Engineer: The target is a bacterial DUF192 domain-containing protein: MKRYLPAAAIMAAFLFTGACSQDDGSADGQTLPVETLSVVTDQGSFDFDVEIADDEAERARGLMYRPPLEDDKGMLFQFPDAAERAFWMQNTPSSLDIVYLDPQGCIISIAAYTTPNTETTYPSNGAAKGVLEVRAGRMGEIGAGPGDRVRHPFFDTQTPCS

The starting design is an 89-residue minibinder: MKEFFKRAKRVAGSEEMREILSDMEELLKENDLSESRFIDASDFAKGILFIIKEKAKGDKEKYERLRRAAREFYGSDSEPDFIKPHLDQ

Structure prediction before any mutation:
């Protein structure tokens, strides 16, 4: 790093978020371990096989460079803390529904039909601890909205969604 | 991240704010942070506040003026206003 920042808190914030993705020369999307997750709506319970992004590099990369997801596939971003976040579609060629989740796995908000390869920000509108990304339109198809529950061991699902 | 900063600089109300935004963009590039799926509001705000602190050079009144100017910028109809509350830290 050419520019040394003396303020430890600011340096830590940038360095914590800035792990470079190691490049094997392909600009390929990453492939991460898969786990089952359920989205529960008034229409029923819908299972997804989601890749787990649980470190700084994996979360930063996300679904960059990936082809369109199938109806039952997605990615679950697991953060160490709940915070206000804004995702965008930088280097992300497939439109997505971005689902922001509180520590209990309750849907805070959904940014549906995001525009590929853009730097439009899609804010969480709340403190998100998890983010679920699925194929654009999928949340609408299953009737998911704010207050609905996502079930996965990452979340504290013993507390009801308000 | 290039289009995000281009938009922000276009609507910035002062040369001073445009300079802060340019410094932030460069800071992200220098630290290999320019490719990410997201921004944490508090982390981004910390970066802006660091740049303001460097520009103020220990002058507390200048620091507070620049912090308030940045807060007004992110709190108007400009993007991204989700950062605004974190500039009060």
């Amino acid at each position: 790093m050419k520019r040394y920042l003396p303020a430890a808190a600011i340096m830590a914030a940038f360095l914590f978020t800035g792990a470079c993705s190691q490049d094997d020369g392909s600009a390929d999307g990453q492939t991460l371990p898969v786990e089952t997750l359920s989205v529960v709506t008034d229409q029923g319970s819908f299972d997804f096989d989601v890749e787990i992004a649980d470190d700084e590099a994996e979360r930063a990369r996300g679904l960059m460079y990936r082809p369109p997801l199938e109806d039952d596939k997605g990615m679950l971003f697991q953060f160490p803390d709940a915070a206000e976040r804004a995702f965008w579609m930088q280097n992300t060629p497939s439109s997505l529904d971005i689902v922001y989740l509180d520590p209990q796995g309750c849907i805070i908000s959904i940014a549906a039909y995001t525009t590929p390869n853009t730097e439009t920000t899609y804010p969480s509108n709340g403190a998100a601890k998890g983010v679920l990304e699925v194929r654009a339109g999928r949340m609408g198809e299953i009737g998911a909205g704010p207050g609905d529950r996502v079930r996965h061991p990452f979340f504290d699902t013993q507390t009801p969604c308000s | 991240m290039k289009e995000f900063f281009k938009r922000a600089k276009r609507v910035a109300g002062s040369e001073e704010m445009r300079e802060i935004l340019s410094d932030m963009e460069e800071l992200l590039k220098e630290n290999d942070l320019s490719e990410s799926r997201f921004i944490d509001a508090s982390d981004f705000a910390k970066g802006i506040l660091f740049i303001i602190k460097e520009k103020a050079k220990g002058d507390k009144e200048k620091y507070e003026r620049l912090r308030r100017a940045a807060r007004e910028f992110y709190g108007s109809d400009s993007e991204p206003d989700f950062i605004k509350p974190h500039l009060d830290q």

Where do they meet?

Analyst: The binder's short strand pairs with the target's strand around Ala86. Just before that strand, binder Arg37 reaches target Thr92 and Glu133, while the binder's N-terminus lies against target Trp88 and Glu119. All structures and outcomes here are computed, with no experimental measurement.

Engineer: Tell me plainly whether swapping the binder's Arg37 to Thr and Leu49 to Ile helps or harms binding.

Analyst: It harms predicted binding severely. No reliable bound arrangement emerges. Threonine is too short and lacks the charge to replace Arg37's salt bridge with target Glu133. That is the likelier cause, since Leu49, in the third helix, has no consistent contact. The starting design remains the parent sequence.

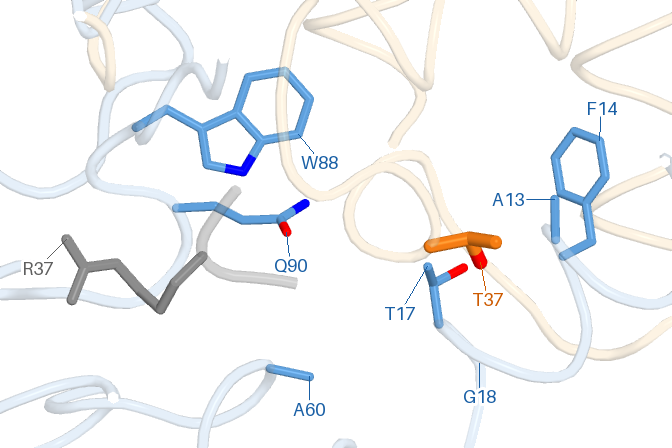
Arg37 to Thr, overlaid on the earlier pose near target Ala60, Trp88 and Gln90, with the old side chain gray, the new orange and target residues blue. Each close-up shows one of several predicted models, with close polar atoms joined by dashes; some don't hold up in repeat predictions, and the text doesn't count them.

Engineer: What's the binding outcome of Glu35 to Asn, Phe38 to Tyr and Ile39 to Leu?

Analyst: A predicted improvement. In the loop, Glu35 only grazes the target, whereas Asn35 hydrogen-bonds to its Gln90 and Asn91. On the strand, Tyr38 keeps the ring's packing against target Arg59, Phe79 and Phe87 and adds a hydrogen bond to Arg59. Leu39 preserves the backbone pairing and adds packing on target Ala86. Any could contribute, and all three enter the parent sequence.

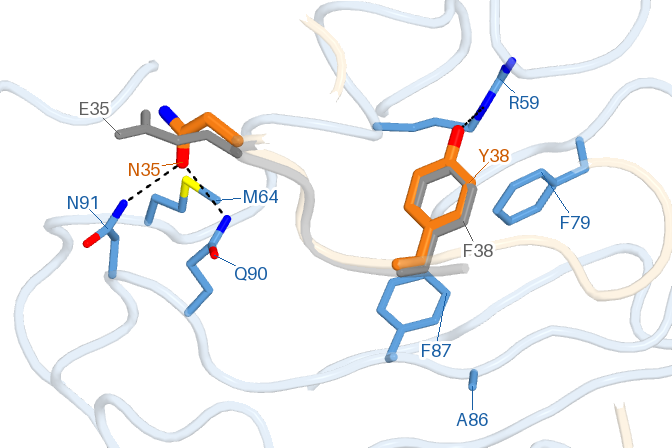
Phe38 to Tyr and Glu35 to Asn, with target Arg59, Phe79, Phe87, Gln90 and Asn91.

Engineer: Would the variant with Leu28 to Tyr and Asp43 to Glu hurt the binder's grip?

Analyst: Yes, it is expected to weaken binding. Both are helix positions. Tyr28 keeps leucine's contact with target Phe14, but Glu43 largely loses aspartate's packing on target Ala13 and Phe14. Binder Asp40 also ends up near target Asp81, a possible source of repulsion.

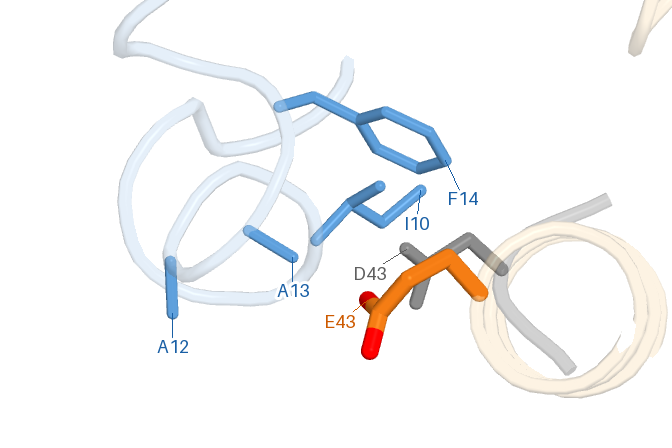
Asp43 to Glu, with target Ala13 and Phe14.

Engineer: Determine whether binding rises after Asp32 to Gly and Lys46 to Ala.

Analyst: No, the prediction stays flat. Loop residue Asp32 gives up target Cys20, and helix residue Lys46 gives up target Ala9, so those contacts seem dispensable. Neither swap is kept.

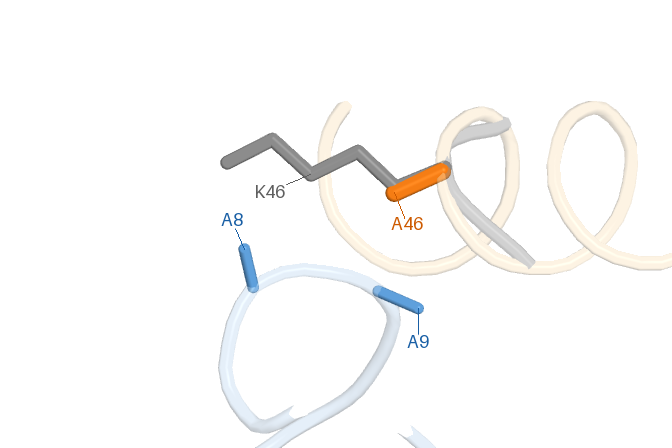
Lys46 to Ala, with target Ala8 and Ala9.

Engineer: Suppose someone swapped Phe4 to Leu and Tyr38 to Phe. Would that be an upgrade?

Analyst: No, a large predicted downgrade. In the first helix, Phe4 rests on target Trp88 and Thr121 and bonds through its backbone to target Glu119. The smaller leucine only brushes Thr121. Phe38 lacks the hydroxyl that bonds to target Arg59, and the binder shifts. Either loss could matter.

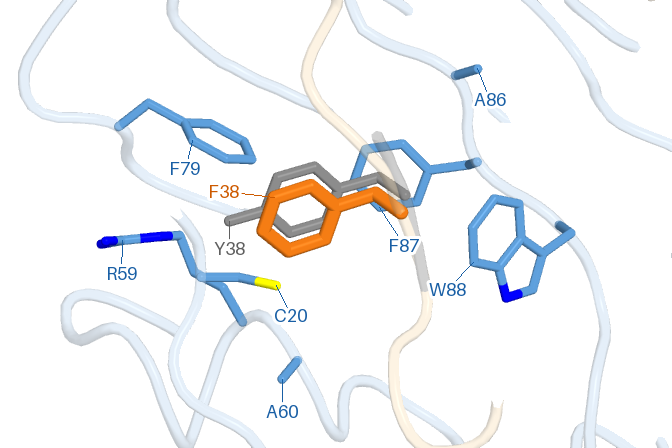
Tyr38 to Phe, with target Arg59, Phe79 and Phe87.

Engineer: Label the variant with Asp32 to Val, Asp43 to Val and Glu54 to Asp as gain, loss or neutral.

Analyst: A heavy loss in the prediction. The binder repositions, with Val32 against target Met11 and Trp88, and its N-terminus loses backbone bonds to target Glu119. Val43 still touches target Phe14, but the shorter Asp54 drops the salt bridge to target Arg3. The new hydrophobic contacts apparently don't compensate.

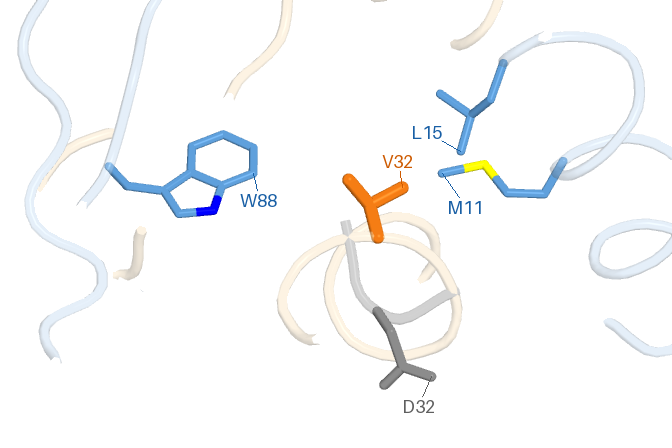
Asp32 to Val, with the old binder overlaid on the new pose, near target Met11 and Trp88.

Engineer: Do Glu3 to Phe and Asp32 to Leu help or harm?

Analyst: They harm modelled binding. Phe3 loses glutamate's packing and backbone bond with target Glu119, and Leu32 settles on target Phe14 and Trp88 as the binder moves. A greasy residue at 32 may favor a competing arrangement, though neither variant tests that alone.

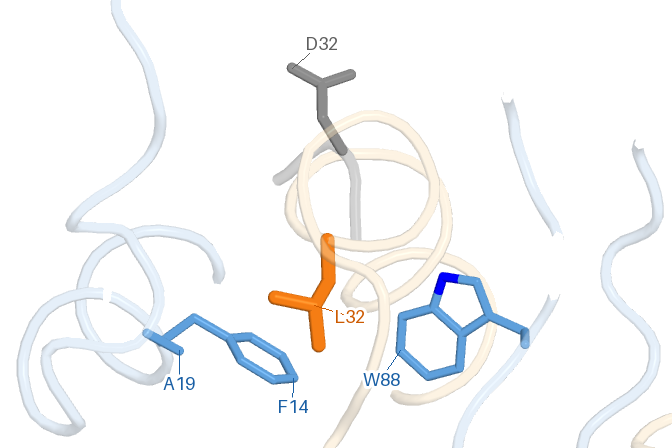
Asp32 to Leu, with the old binder overlaid on the new pose, near target Phe14 and Trp88.

Engineer: What comes of Asp40 to Thr and Pro85 to Lys?

Analyst: An improvement in computed binding. On the strand, Thr40 trades a salt bridge with target Arg85 for a hydrogen bond, perhaps a good exchange because it removes negative charge near target Asp81. Lys85 forms a salt bridge with target Glu84 from a loop where proline had no regular contact. Both join the parent sequence, and the credit can't be divided.

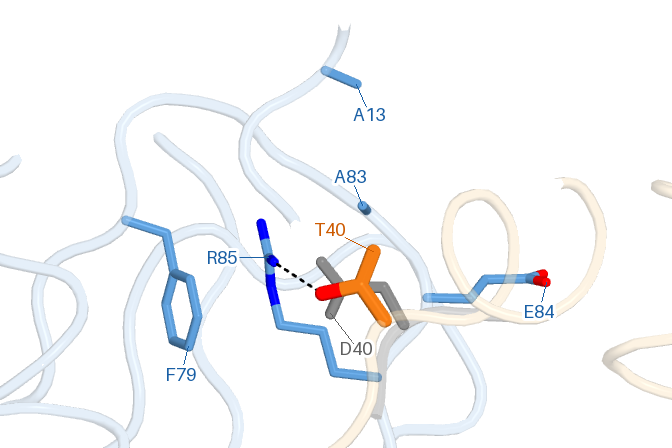
Asp40 to Thr, with target Ala83, Glu84 and Arg85.

Engineer: Would Ser36 to Arg, Asp43 to Glu and Phe50 to Met hurt the grip?

Analyst: No, predicted binding holds steady. In the loop, Arg36 adds a salt bridge to target Glu56. However, Met50 loses the ring's packing on target Leu5 and Ala9, Glu43 loses an already faint contact, and binder Tyr38 loses its bond to target Arg59. Gains and losses may cancel, and the parent sequence stands.

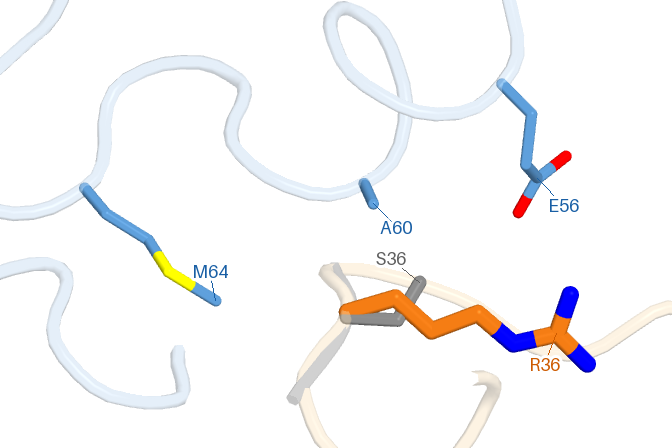
Ser36 to Arg, with target Glu56 and Ala60.

Engineer: Does binding rise after Ser34 to Met and Ser36 to Arg?

Analyst: Yes, it is predicted to rise. Arg36 again reaches target Glu56, which serine is too short for, and now also lies against target Trp88. Met34 turns a passing contact with target Gln90 into a backbone hydrogen bond, so its side chain's role is unclear. The parent sequence takes both swaps.

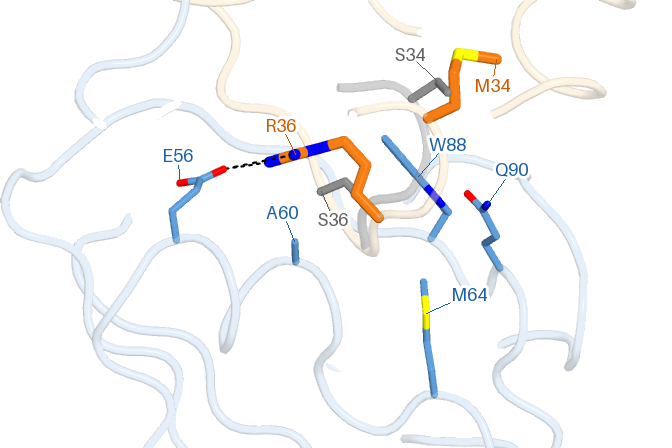
Ser36 to Arg and Ser34 to Met, with target Glu56, Trp88 and Gln90.

Engineer: Suppose this parent sequence gets Asp32 to Gly and Lys46 to Ala. An upgrade?

Analyst: No, more of a wash in the prediction. Asp32 now rests on target Gln22, which glycine scarcely reaches, and Lys46 only skims target Phe14 and Leu15. Again both look expendable, but the pair isn't adopted.

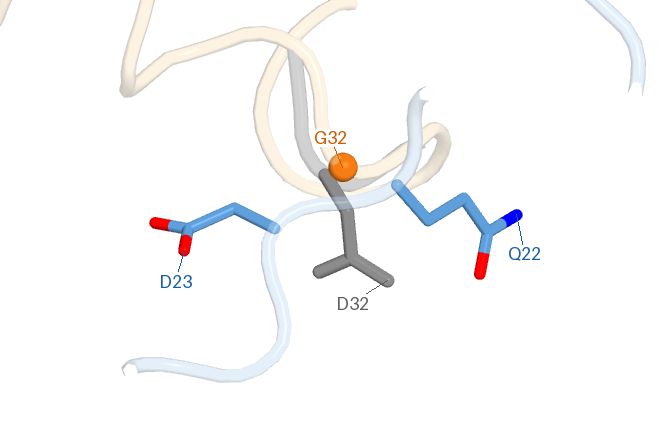
Asp32 to Gly, with target Gln22 and Asp23.

Engineer: Gain, loss or neutral for Leu21 to Phe, Asp32 to Gly and Tyr74 to Phe?

Analyst: A predicted loss. Helix positions 21 and 74 have no lasting target contact before or after, and Gly32 was just tolerated. Binder Phe4 slips off target Thr121, and binder Arg36 stops packing on target Trp88, but the swapped residues' contacts don't explain why.

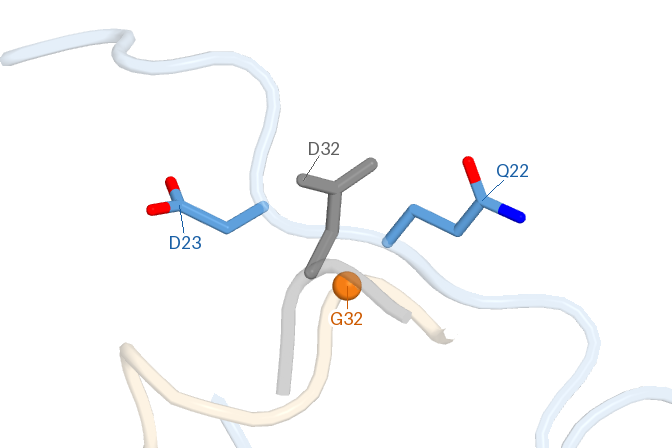
Asp32 to Gly, beside target Gln22 and Asp23.

Engineer: Tell me whether Lys2 to Arg, Leu28 to Phe and Arg37 to Lys help or harm.

Analyst: They harm binding, by the prediction. Lys37 keeps the salt bridge to target Glu133 but loses the bond to target Thr92, suggesting arginine's branched tip offers more than charge. Arg2 also loses a backbone bond to target Glu119, so the blame may be shared. Position 28 stays marginal.

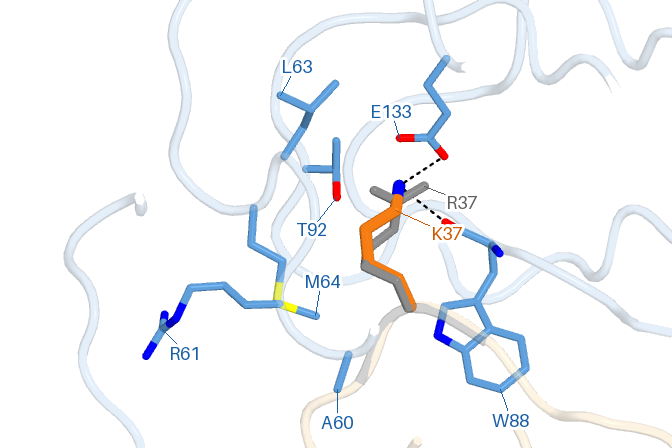
Arg37 to Lys, with target Trp88, Thr92 and Glu133.

Engineer: What's the outcome of Asp32 to Gly and Thr40 to Val?

Analyst: A reduction in expected binding. Valine has threonine's shape without its hydroxyl, and the bond to target Arg85 disappears, as does binder Tyr38's bond to target Arg59. Since Gly32 is tolerated alongside Ala46, Val40 is the stronger suspect.

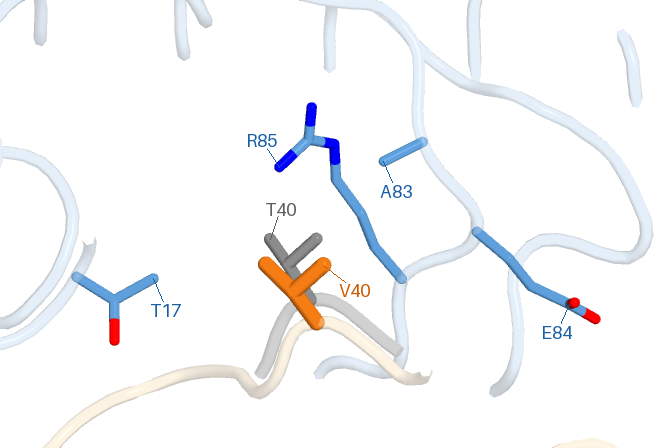
Thr40 to Val, with target Glu84 and Arg85.

Engineer: Would Asp32 to Asn and Lys55 to Pro hurt?

Analyst: Yes, predicted binding weakens sharply. Asn32 gains a backbone bond to target Asp23, but binder Phe4 loses target Glu119 and Thr121. Position 55 has no stable contact either way. Proline may disrupt the third helix there, since it lacks the backbone hydrogen a helix needs.

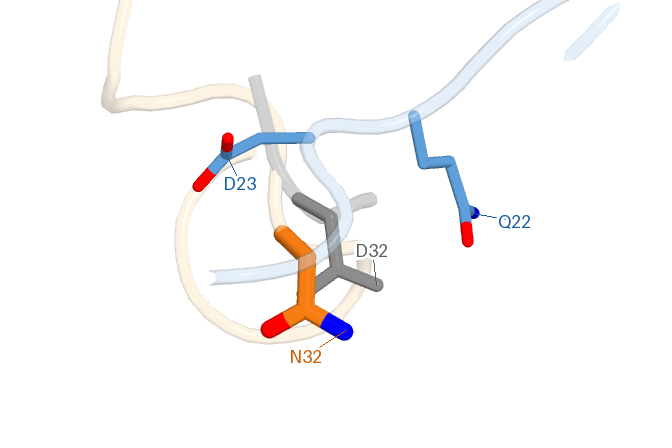
Asp32 to Asn, with target Gln22 and Asp23.

Engineer: Determine whether binding rises after Arg36 to Ser and Thr40 to Asp.

Analyst: No, it falls steeply in the prediction. Ser36 loses the salt bridge to target Glu56. Asp40 regains one with target Arg85 but sits near the like charge of target Asp81, and the binder shifts. This fits the earlier gains without separating the two positions.

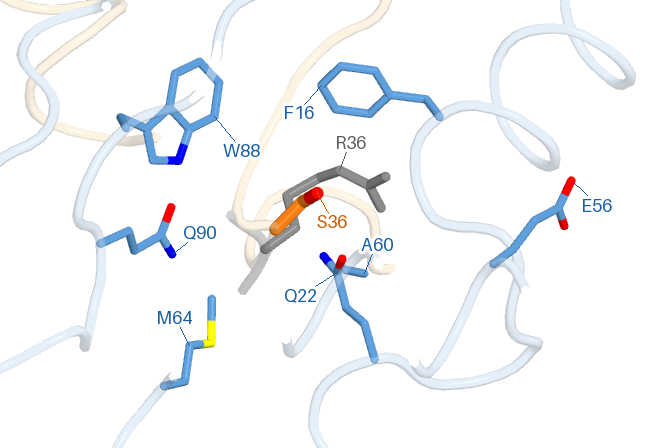
Arg36 to Ser, with target Glu56, Ala60 and Trp88.

Engineer: Suppose someone swapped Tyr38 to Asn and Pro80 to Phe. Is that an upgrade?

Analyst: No, a major computed downgrade. Asn38 bonds to the backbone of target Arg59 and touches target Phe87, but loses the ring's packing on Arg59, Ala60 and Phe79. Loop position 80 stays uninvolved, so the missing ring is the probable cause.

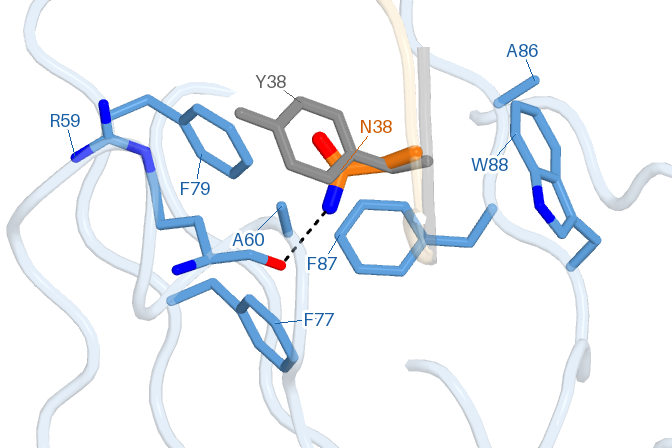
Tyr38 to Asn, with target Arg59, Ala60, Phe79 and Phe87.

Engineer: Which design comes out best?

Analyst: The parent sequence carrying Met34, Asn35, Arg36, Tyr38, Leu39, Thr40 and Lys85. Its interface is confidently modelled, and it is predicted to bind far better than the start: MKEFFKRAKRVAGSEEMREILSDMEELLKENDLMNRRYLTASDFAKGILFIIKEKAKGDKEKYERLRRAAREFYGSDSEPDFIKKHLDQ

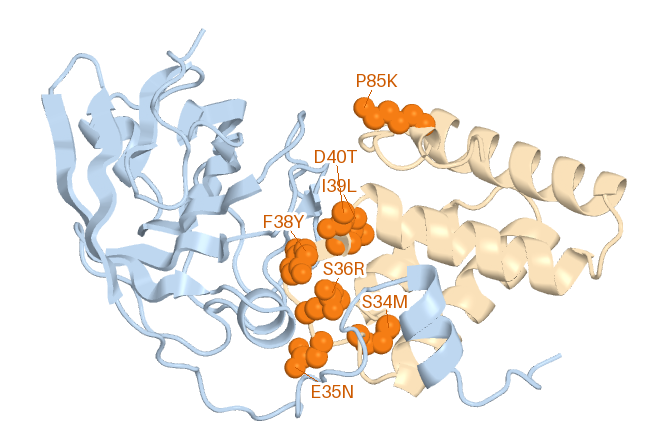
The final complex, with the target pale blue, the binder pale orange and side chains differing from the start as orange spheres.

Engineer: So what does this target want from a binder?

Analyst: The predictions favor an interface carried by binder positions 35 to 41, with backbone pairing to target Glu84, Ala86 and Trp88. They favor arginine at 37 for target Thr92 and Glu133, and tyrosine at 38 for target Arg59, Phe79 and Phe87. Around these, they prefer asparagine at 35 for target Gln90 and Asn91, leucine at 39 against target Trp88, and a small neutral hydroxyl side chain at 40 for target Arg85. Positive charges at 36 and 85 meet target Glu56 and Glu84.

They also favor keeping the N-terminus, including Phe4, against target Glu119 and Thr121. They disfavor shrinking 37 or 38, aspartate or valine at 40, greasy residues at 32 and proline in the third helix. Because the swaps come in groups, each preference is an inference.